Engineer: The target is an integrase DNA-binding domain-containing protein from Sphingobium: MPLKELEVRYATKRSKDYKLADGQGLYLLVRPTGSRLWRMKYRFDGEEKLLSFGRYPEVTLAQARLRRAEAKLALARGEDPGPKAAAPIVSFEVAAQA

The starting antibody Fv has heavy (HC) and light (LC) chains, each numbered sequentially: VH: QVQLVQSGAEVKKPGASVKVSCKASGYTFKDHYMHWVRQAPGQGLEWMGWISMSNGKTNYAQKVQGRVTMTADTSTSTAYMDLRSLRSDDTAVYYCARLPTTTEVYVWGQGTTVTVSS VL: DIVMTQTPLSLSVTPGQPASISCKSSQSLSGRFGNAYLYWYLQKPGQPPQLLIYETDNREGGVPDRFSGSGSGTDFTLKISRVEAEDVGIYYCMQSIKSSYTFGQGTKVEIK

Computed backbone of the complex, before any changes:
């Protein structure tokens, strides 16, 4: 179920990390320090990876959703929206498929 | 709690090989990258490379490209760094580490001293 | 590889006084979404490095609020508002914007 603004605003720290999911890989990570961080879990090139979208409240729920949409568009184009993994050592013929 | 425990100190001659192990506990081993970083005596930190636990892909620093092999054994939750054709300037403390940004857990092993001397 | 240049390489600070360390990168560390992949580590004598600041300005848990990070693009700063004896060690910046990670040369901080 998608998050509601009140759930994000009133997400308070616990003794361990916990996550509040918004769907399509987006979640709010709540740290024991009280920091609330936007993360997106995604797959690229067979690898499960994480994207950082920034800290709530500087990045709002609406802004985090827009960043998720931008990341999904990059994935649809075959681009990694995050920090880049090393390029495979491949010939230019094989690289044309990527 | 998350821990990385490394194998013990090694003394090697030039031309030999060394294989350092790094046993992980307290998190899902295969969902994370493992980085290797070394530090020569009195010197700064030098990143050596990483291995992806999800697909076995590696990326090595240019300085050690061709001499290093990083592997993992998911059944024992252990990563390995094998450095071949050792030279005296490979004398260093070797660390395994979980580094940003592919993980939310940032931890270093205790370090493994490798001494290469004739 | 992205070159990370720290200044100064050594700092001698009177207890209770501020300290400031600069890290400059040869390429922008800004990600697609505006955040910069710049990290600060402290290595105390005889210990592995410990993370202080992640993604430019976020303190890791347990790090005192006298530590703060700032910067963008290629220019970053770590500030210690009042240096204490426990802050002695070598400070490193690190980048993770590229798949090949790099560290700065380190800045040794001492109490005089």
């Amino acid at each position: 179920m998608p998050l509601k603004e009140l759930e994000v605003r009133y997400a308070t720290k616990r003794s361990k990390d916990y996550k509040l999911a918004d769907g399509q890989g987006l979640y709010l990570l709540v740290r024991p320090t009280g920091s609330r961080l936007w993360r997106m879990k995604y797959r690229f090139d067979g690898e499960e990876k994480l994207l950082s979208f920034g800290r709530y409240p500087e990045v709002t729920l609406a802004q985090a959703r827009l960043r998720r949409a931008e990341a999904k568009l990059a994935l649809a184009r075959g681009e990694d929206p995050g920090p880049k993994a090393a390029a495979p050592i491949v010939s230019f013929e094989v690289a044309a498929q990527a | 709690q998350v821990q990385l425990v490394q194998s013990g100190a090694e003394v090697k001659k030039p031309g030999a090989s060394v294989k350092v192990s790094c046993k992980a506990s307290g998190y899902t081993f295969k969902d994370h990258y493992m980085h290797w970083v070394r530090q020569a005596p009195g010197q700064g930190l030098e990143w050596m490379g990483w291995i992806s636990m999800s697909n076995g892909k590696t990326n090595y620093a240019q300085k050690v490209q061709g001499r290093v092999t990083m592997t993992a054994d998911t059944s024992t939750s252990t990563a390995y760094m094998d450095l071949r054709s050792l030279r005296s300037d490979d004398t260093a403390v070797y660390y395994c580490a979980r580094l940003p940004t592919t993980t939310e857990v940032y931890v270093w092993g205790q370090g493994t001293t490798v001494t290469v001397s004739s | 590889d992205i070159v990370m240049t720290q200044t100064p390489l050594s700092l001698s600070v009177t207890p209770g006084q501020p300290a400031s360390i600069s890290c400059k990168s040869s390429q922008s560390l800004s990600g697609r979404f505006g955040n910069a992949y710049l990290y600060w580590y402290l290595q105390k004598p005889g210990q592995p490095p410990q993370l202080l600041i992640y993604e430019t300005d976020n303190r890791e848990g347990g790090v005192p609020d006298r530590f703060s990070g700032s910067g963008s693009g290629t220019d970053f700063t770590l500030k210690i508002s009042r240096v204490e004896a426990e802050d002695v060690g070598i400070y490193y910046c690190m980048q993770s914007i590229k798949s090949s990670y790099t560290f700065g040369q380190g800045t040794k901080v001492e109490i005089k």

Analyst: All structures and binding outcomes here come from a model, not from measurement.

Engineer: What does LC serine 99 to threonine do?

Analyst: Predicted binding is about the same. Ser99 makes a backbone hydrogen bond with target Lys84 and rests against Ala85, while threonine simply leans on Lys84. The start remains the running best.

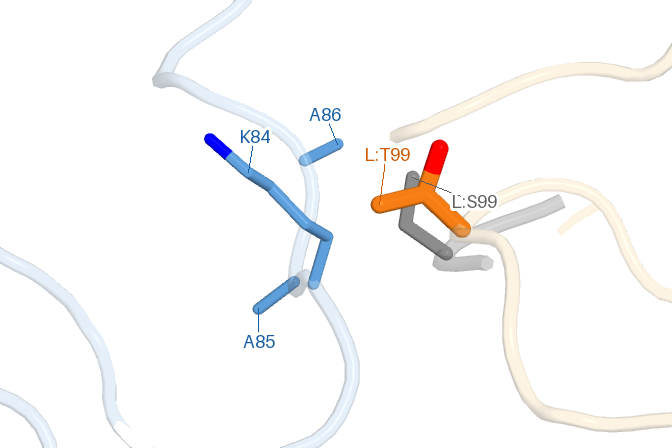
LC serine 99 to threonine near target Lys84 and Ala85, with the old side chain gray, the new one orange and target residues blue. Throughout, dashed lines are the polar contacts of just the one model drawn; only those that persist from model to model count as bonds in the text.

Engineer: And HC serine 52 to phenylalanine with LC phenylalanine 33 to isoleucine?

Analyst: That candidate is a poorer predicted binder. HC Phe52 reaches target Glu48. LC Phe33 lies against target Leu51, Phe53, Arg67, Glu70 and Ala71, and isoleucine loses Leu51. It may fill that patch less well, though either substitution could be responsible.

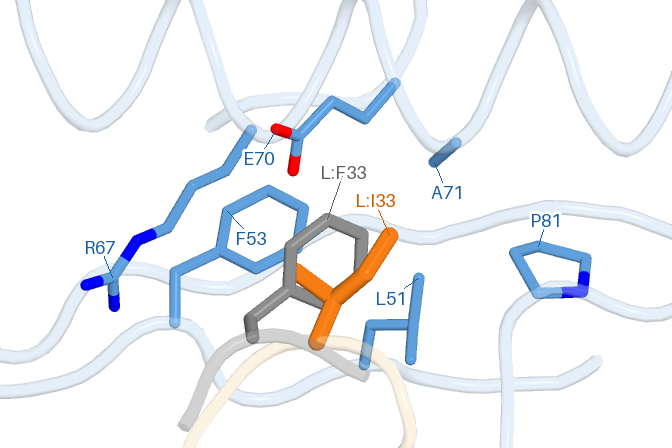
LC phenylalanine 33 to isoleucine, with target Leu51, Phe53 and Arg67.

Engineer: What about LC asparagine 58 to leucine?

Analyst: It leaves predicted binding essentially unchanged. A hydrogen bond to target Arg55 gives way to packing against Leu37 and Arg55, apparently an even trade.

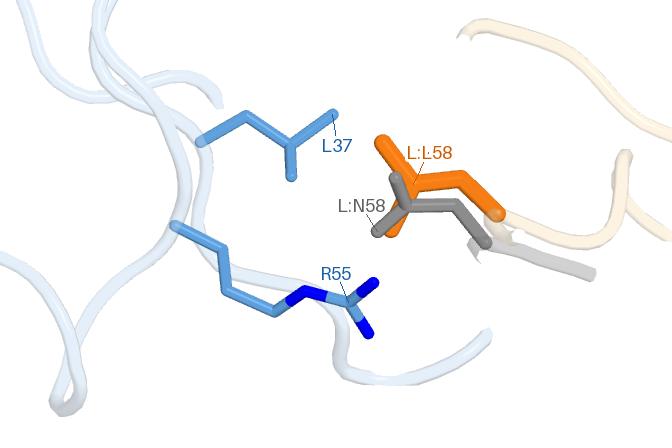
LC asparagine 58 to leucine beside target Leu37 and Arg55.

Engineer: How does LC phenylalanine 33 to asparagine fare?

Analyst: It is predicted to impair binding severely, and the model cannot place the antibody reliably. A small polar amide probably cannot replace the ring against target Leu51 and Phe53.

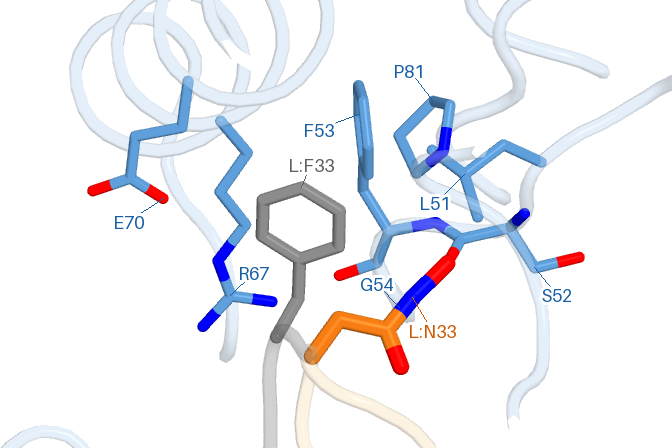
LC phenylalanine 33 to asparagine near target Leu51, Phe53 and Arg67.

Engineer: And HC tryptophan 50 to isoleucine with LC phenylalanine 33 to methionine?

Analyst: This candidate is far less likely to bind, by the model, and has no dependable pose. It removes both the HC indole touching target Ala85 and the LC ring beside target Phe53, so their costs cannot be separated.

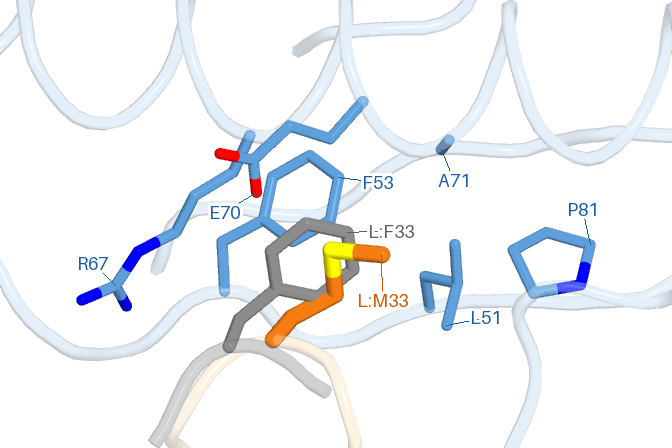
LC phenylalanine 33 to methionine, with target Leu51, Phe53 and Glu70.

Engineer: What happens with LC tyrosine 37 to tryptophan and LC isoleucine 97 to glutamate?

Analyst: Together they are predicted to impair binding. Tryptophan keeps tyrosine's contact with target Pro83 and adds Gly82, while LC position 97 only grazes the target either way. The HC gains contacts too, so the contacts do not explain the decline.

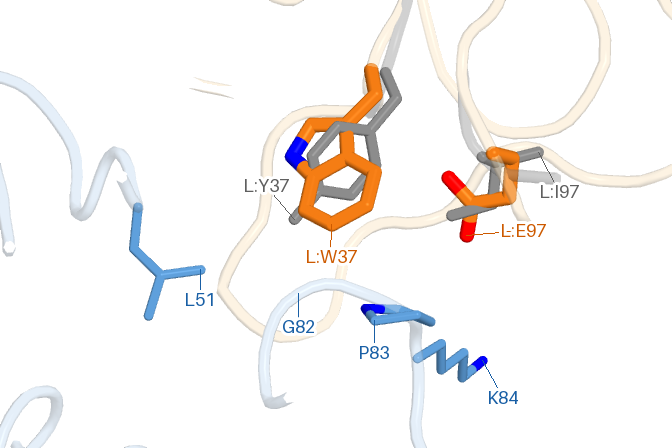
LC tyrosine 37 to tryptophan and isoleucine 97 to glutamate near target Gly82, Pro83 and Lys84, with the old binder overlaid on the new pose.

Engineer: What about LC arginine 32 to tryptophan with LC asparagine 35 to aspartate?

Analyst: That makes a much poorer predicted binder, with no trustworthy placement. Arg32 forms a salt bridge with target Glu79 and rests on Pro81, whereas LC Asn35 only brushes target Ser52. Removing a positive charge and adding a negative one may suit this region badly.

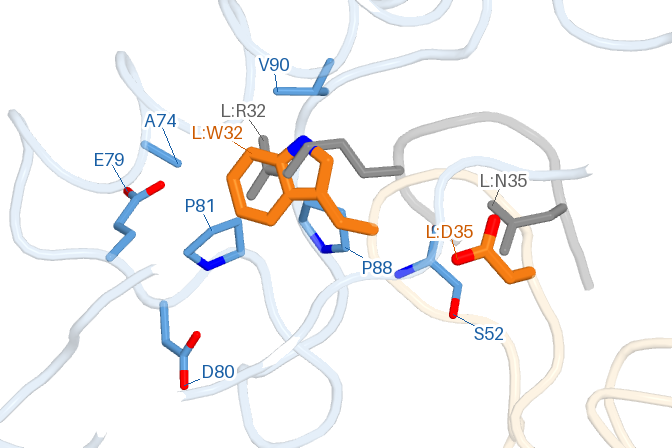
LC arginine 32 to tryptophan and asparagine 35 to aspartate, with target Ser52, Glu79 and Pro81.

Engineer: And HC glutamate 104 to aspartate with LC asparagine 35 to serine?

Analyst: The candidate is about as likely to bind, by the model. The pose shifts, but the shorter acid keeps the salt bridges to target Lys19 and Arg39 and the hydrogen bond to Tyr27, suggesting that the carboxylate matters more than its reach. LC Ser35 hardly meets the target.

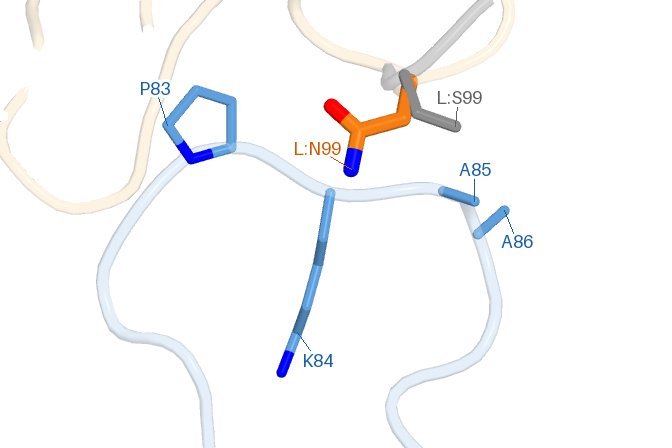
LC serine 99 to asparagine near target Pro83, Lys84 and Ala85.

Engineer: Before we leave that pair, how does the candidate preceding it, LC serine 99 to asparagine, compare with the running best?

Analyst: Predicted binding holds about level. Asn99 only skims target Pro83, but LC Ile97 takes over the backbone hydrogen bond to target Lys84, and LC Lys98 covers target Ala85. The neighbours seem to compensate.

Engineer: And the one between those two, LC phenylalanine 33 to histidine?

Analyst: It is predicted to impair binding. Histidine still meets target Phe53 and Arg67 but loses Leu51, Glu70 and Ala71, and the bridge from LC Arg32 to target Glu79 goes too. A smaller, more polar ring appears to be only a partial replacement. The start is still the running best.

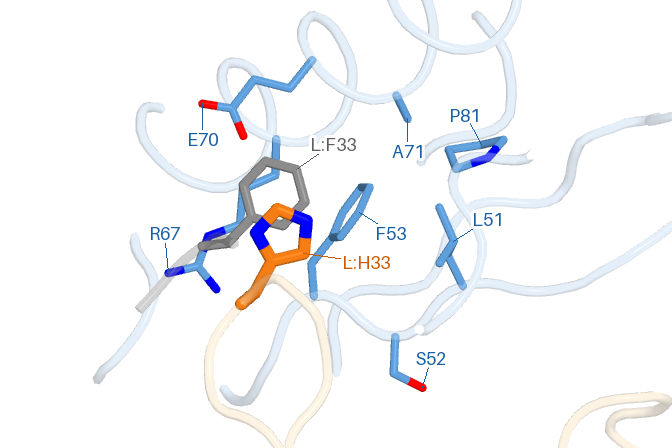
LC phenylalanine 33 to histidine, with target Leu51, Phe53 and Arg67.

Engineer: Returning to HC glutamate 104 to aspartate with LC asparagine 35 to serine, what else moves?

Analyst: HC Asp104 lies against target Tyr27 and Leu29 instead of Leu29 and Leu50. HC Tyr106 gains a hydrogen bond to target Arg39, while LC Tyr37 leaves target Pro83. With no predicted gain, the pair is not kept.

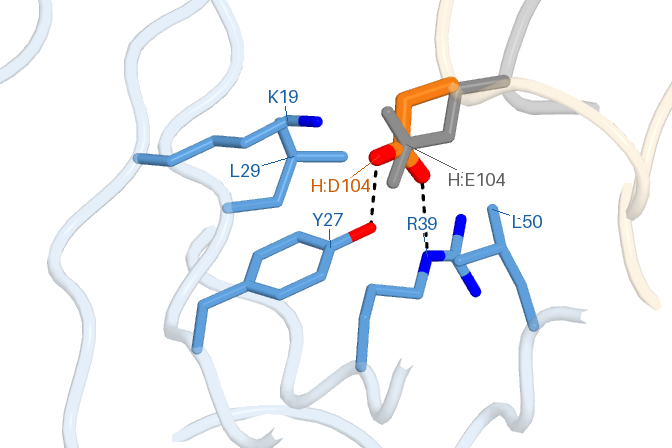
HC glutamate 104 to aspartate among target Lys19, Tyr27 and Arg39.

Engineer: What about LC arginine 32 to tyrosine with LC asparagine 35 to tyrosine?

Analyst: This is a poorer predicted binder. In a shifted pose, Tyr32 meets target Gly82 and Ile89, and LC Tyr35 hydrogen bonds to the backbone of target Phe53. Those gains may not repay the loss of arginine's contacts with target Glu79 and Pro81.

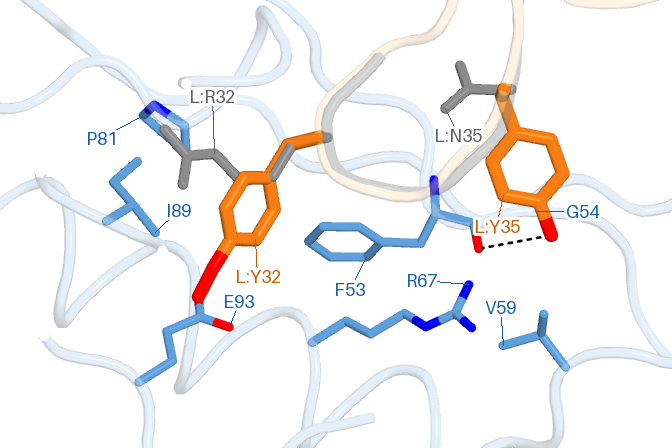
LC arginine 32 to tyrosine and asparagine 35 to tyrosine near target Phe53, Gly54 and Ile89, with the old binder overlaid on the new pose.

Engineer: And LC aspartate 57 to serine with LC asparagine 58 to arginine?

Analyst: The pair is predicted to improve binding and becomes the running best. Locally that is surprising: the salt bridge and hydrogen bond to target Arg55 disappear, and LC Arg58 lies on target Leu37, close to the like charge of Arg55. However, the pose shifts, letting HC Asp31 bridge to target Arg43 and HC Tyr33 bond to the backbone of target Asp45. The benefit may come from that repositioning.

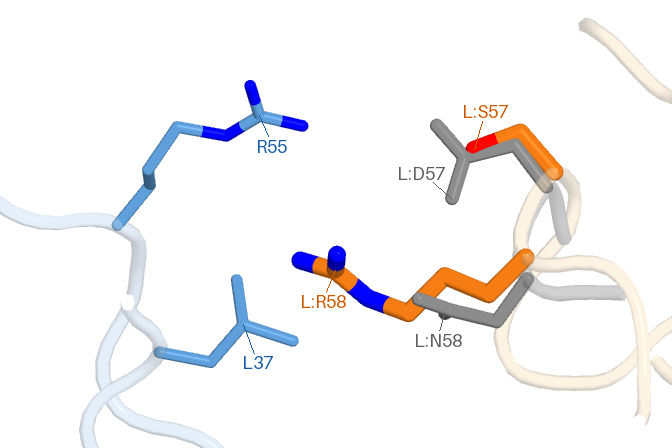
LC aspartate 57 to serine and asparagine 58 to arginine beside target Leu37 and Arg55, with the old binder overlaid on the new pose.

Engineer: How does HC tyrosine 33 to asparagine fare on that background?

Analyst: It is more likely to bind, by the model, and is carried forward. Tyrosine's contacts with target Asp45 and Glu47 give way to packing against Glu48. HC Trp50 now reaches target Glu47, and HC Ser54 bonds to target Arg43. HC Asp31 loses its salt bridge but also its closeness to the like charge of target Glu48. The smaller residue may let its neighbours settle better.

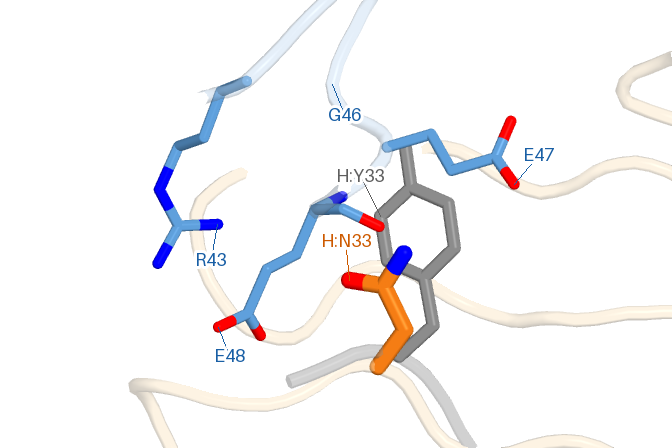
HC tyrosine 33 to asparagine near target Arg43, Glu47 and Glu48, with the old binder overlaid on the new pose.

Engineer: What about HC asparagine 33 to serine with LC tyrosine 54 to lysine?

Analyst: They are predicted to impair binding and are not kept. Serine loses the packing against target Glu48, lysine loses tyrosine's hydrogen bond to target Arg31, and HC Glu104 no longer bridges to target Lys19. Serine may be too small, or lysine unwelcome near the target's arginines.

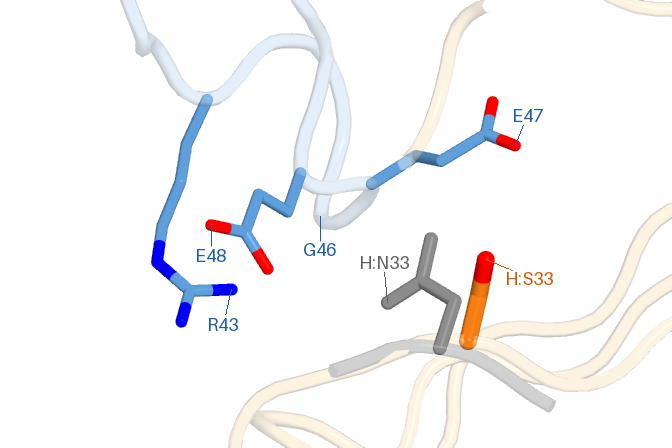
HC asparagine 33 to serine beside target Glu47 and Glu48.

Engineer: And HC threonine 103 to aspartate with LC tyrosine 54 to threonine?

Analyst: That is a better predicted binder, and the new running best. HC Thr103 scarcely reaches target Leu50, whereas aspartate forms a salt bridge with target Lys19. HC Thr101 also gains a backbone hydrogen bond with target Leu50. LC Thr54 gives up the bond to target Arg31, and LC Glu55 loses its bridge to target Arg39. The added acid plausibly outweighs these losses, but neither substitution is tested alone.

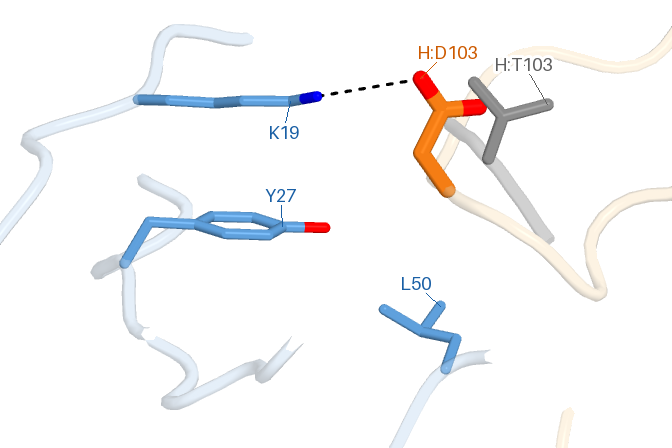
HC threonine 103 to aspartate, with target Lys19, Tyr27 and Leu50.

Engineer: What happens with HC serine 54 to tyrosine and LC phenylalanine 33 to asparagine?

Analyst: The candidate is far less likely to bind, by the model. HC Tyr54 leans on target Arg43 in place of serine's hydrogen bonds to Arg43 and Glu48. LC Asn33 barely reaches the patch that phenylalanine covers. That substitution is very damaging alone, so it probably contributes here.

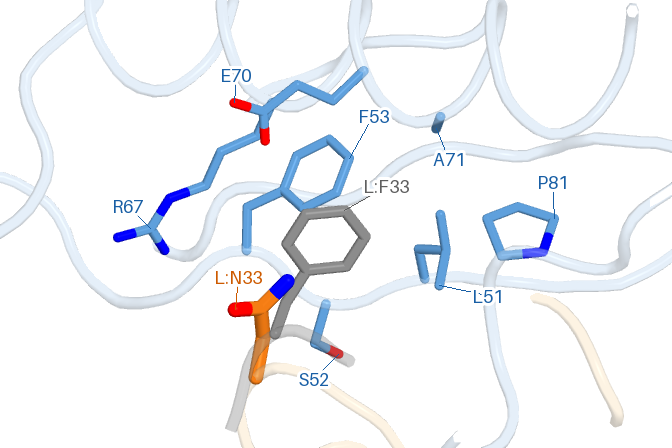
LC phenylalanine 33 to asparagine near target Ser52, Phe53 and Arg67.

Engineer: Which candidate is best overall?

Analyst: The one combining HC tyrosine 33 to asparagine and threonine 103 to aspartate with LC tyrosine 54 to threonine, aspartate 57 to serine and asparagine 58 to arginine. It is a far better predicted binder than the start: VH: QVQLVQSGAEVKKPGASVKVSCKASGYTFKDHNMHWVRQAPGQGLEWMGWISMSNGKTNYAQKVQGRVTMTADTSTSTAYMDLRSLRSDDTAVYYCARLPTTDEVYVWGQGTTVTVSS VL: DIVMTQTPLSLSVTPGQPASISCKSSQSLSGRFGNAYLYWYLQKPGQPPQLLITETSRREGGVPDRFSGSGSGTDFTLKISRVEAEDVGIYYCMQSIKSSYTFGQGTKVEIK

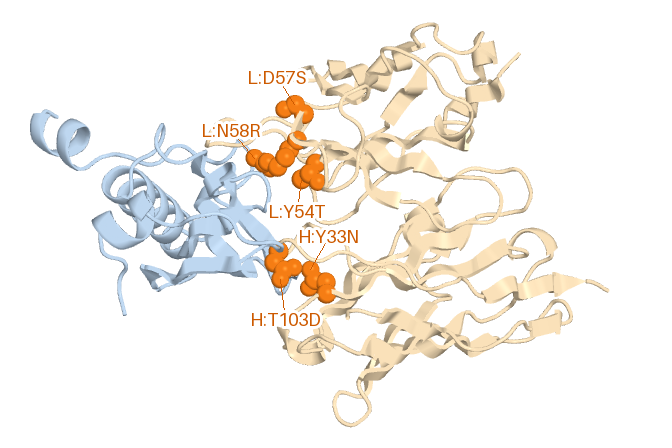
The whole final complex, with the target pale blue, the binder pale orange and side chains that differ from the start as orange spheres.

Engineer: What does this target want from a binder?

Analyst: The predictions favor phenylalanine at LC position 33, against target Leu51, Phe53, Arg67 and Glu70. They favor acids at HC positions 103 and 104, both pairing with target Lys19 and the latter also with Arg39. Along the target stretch from Arg43 to Glu48, they favor compact hydrogen-bonding residues such as HC Asn33, Ser52 and Ser54, supported by HC Trp50. LC Ser57 and Arg58 are favored as a pair, while LC position 99 tolerates serine, threonine or asparagine.

They argue against replacing LC Phe33. From paired substitutions only, they also caution against aromatics at LC position 32 or HC positions 52 and 54, and against combining HC Ser33 with LC Lys54. Extra contacts alone do not ensure better predicted binding.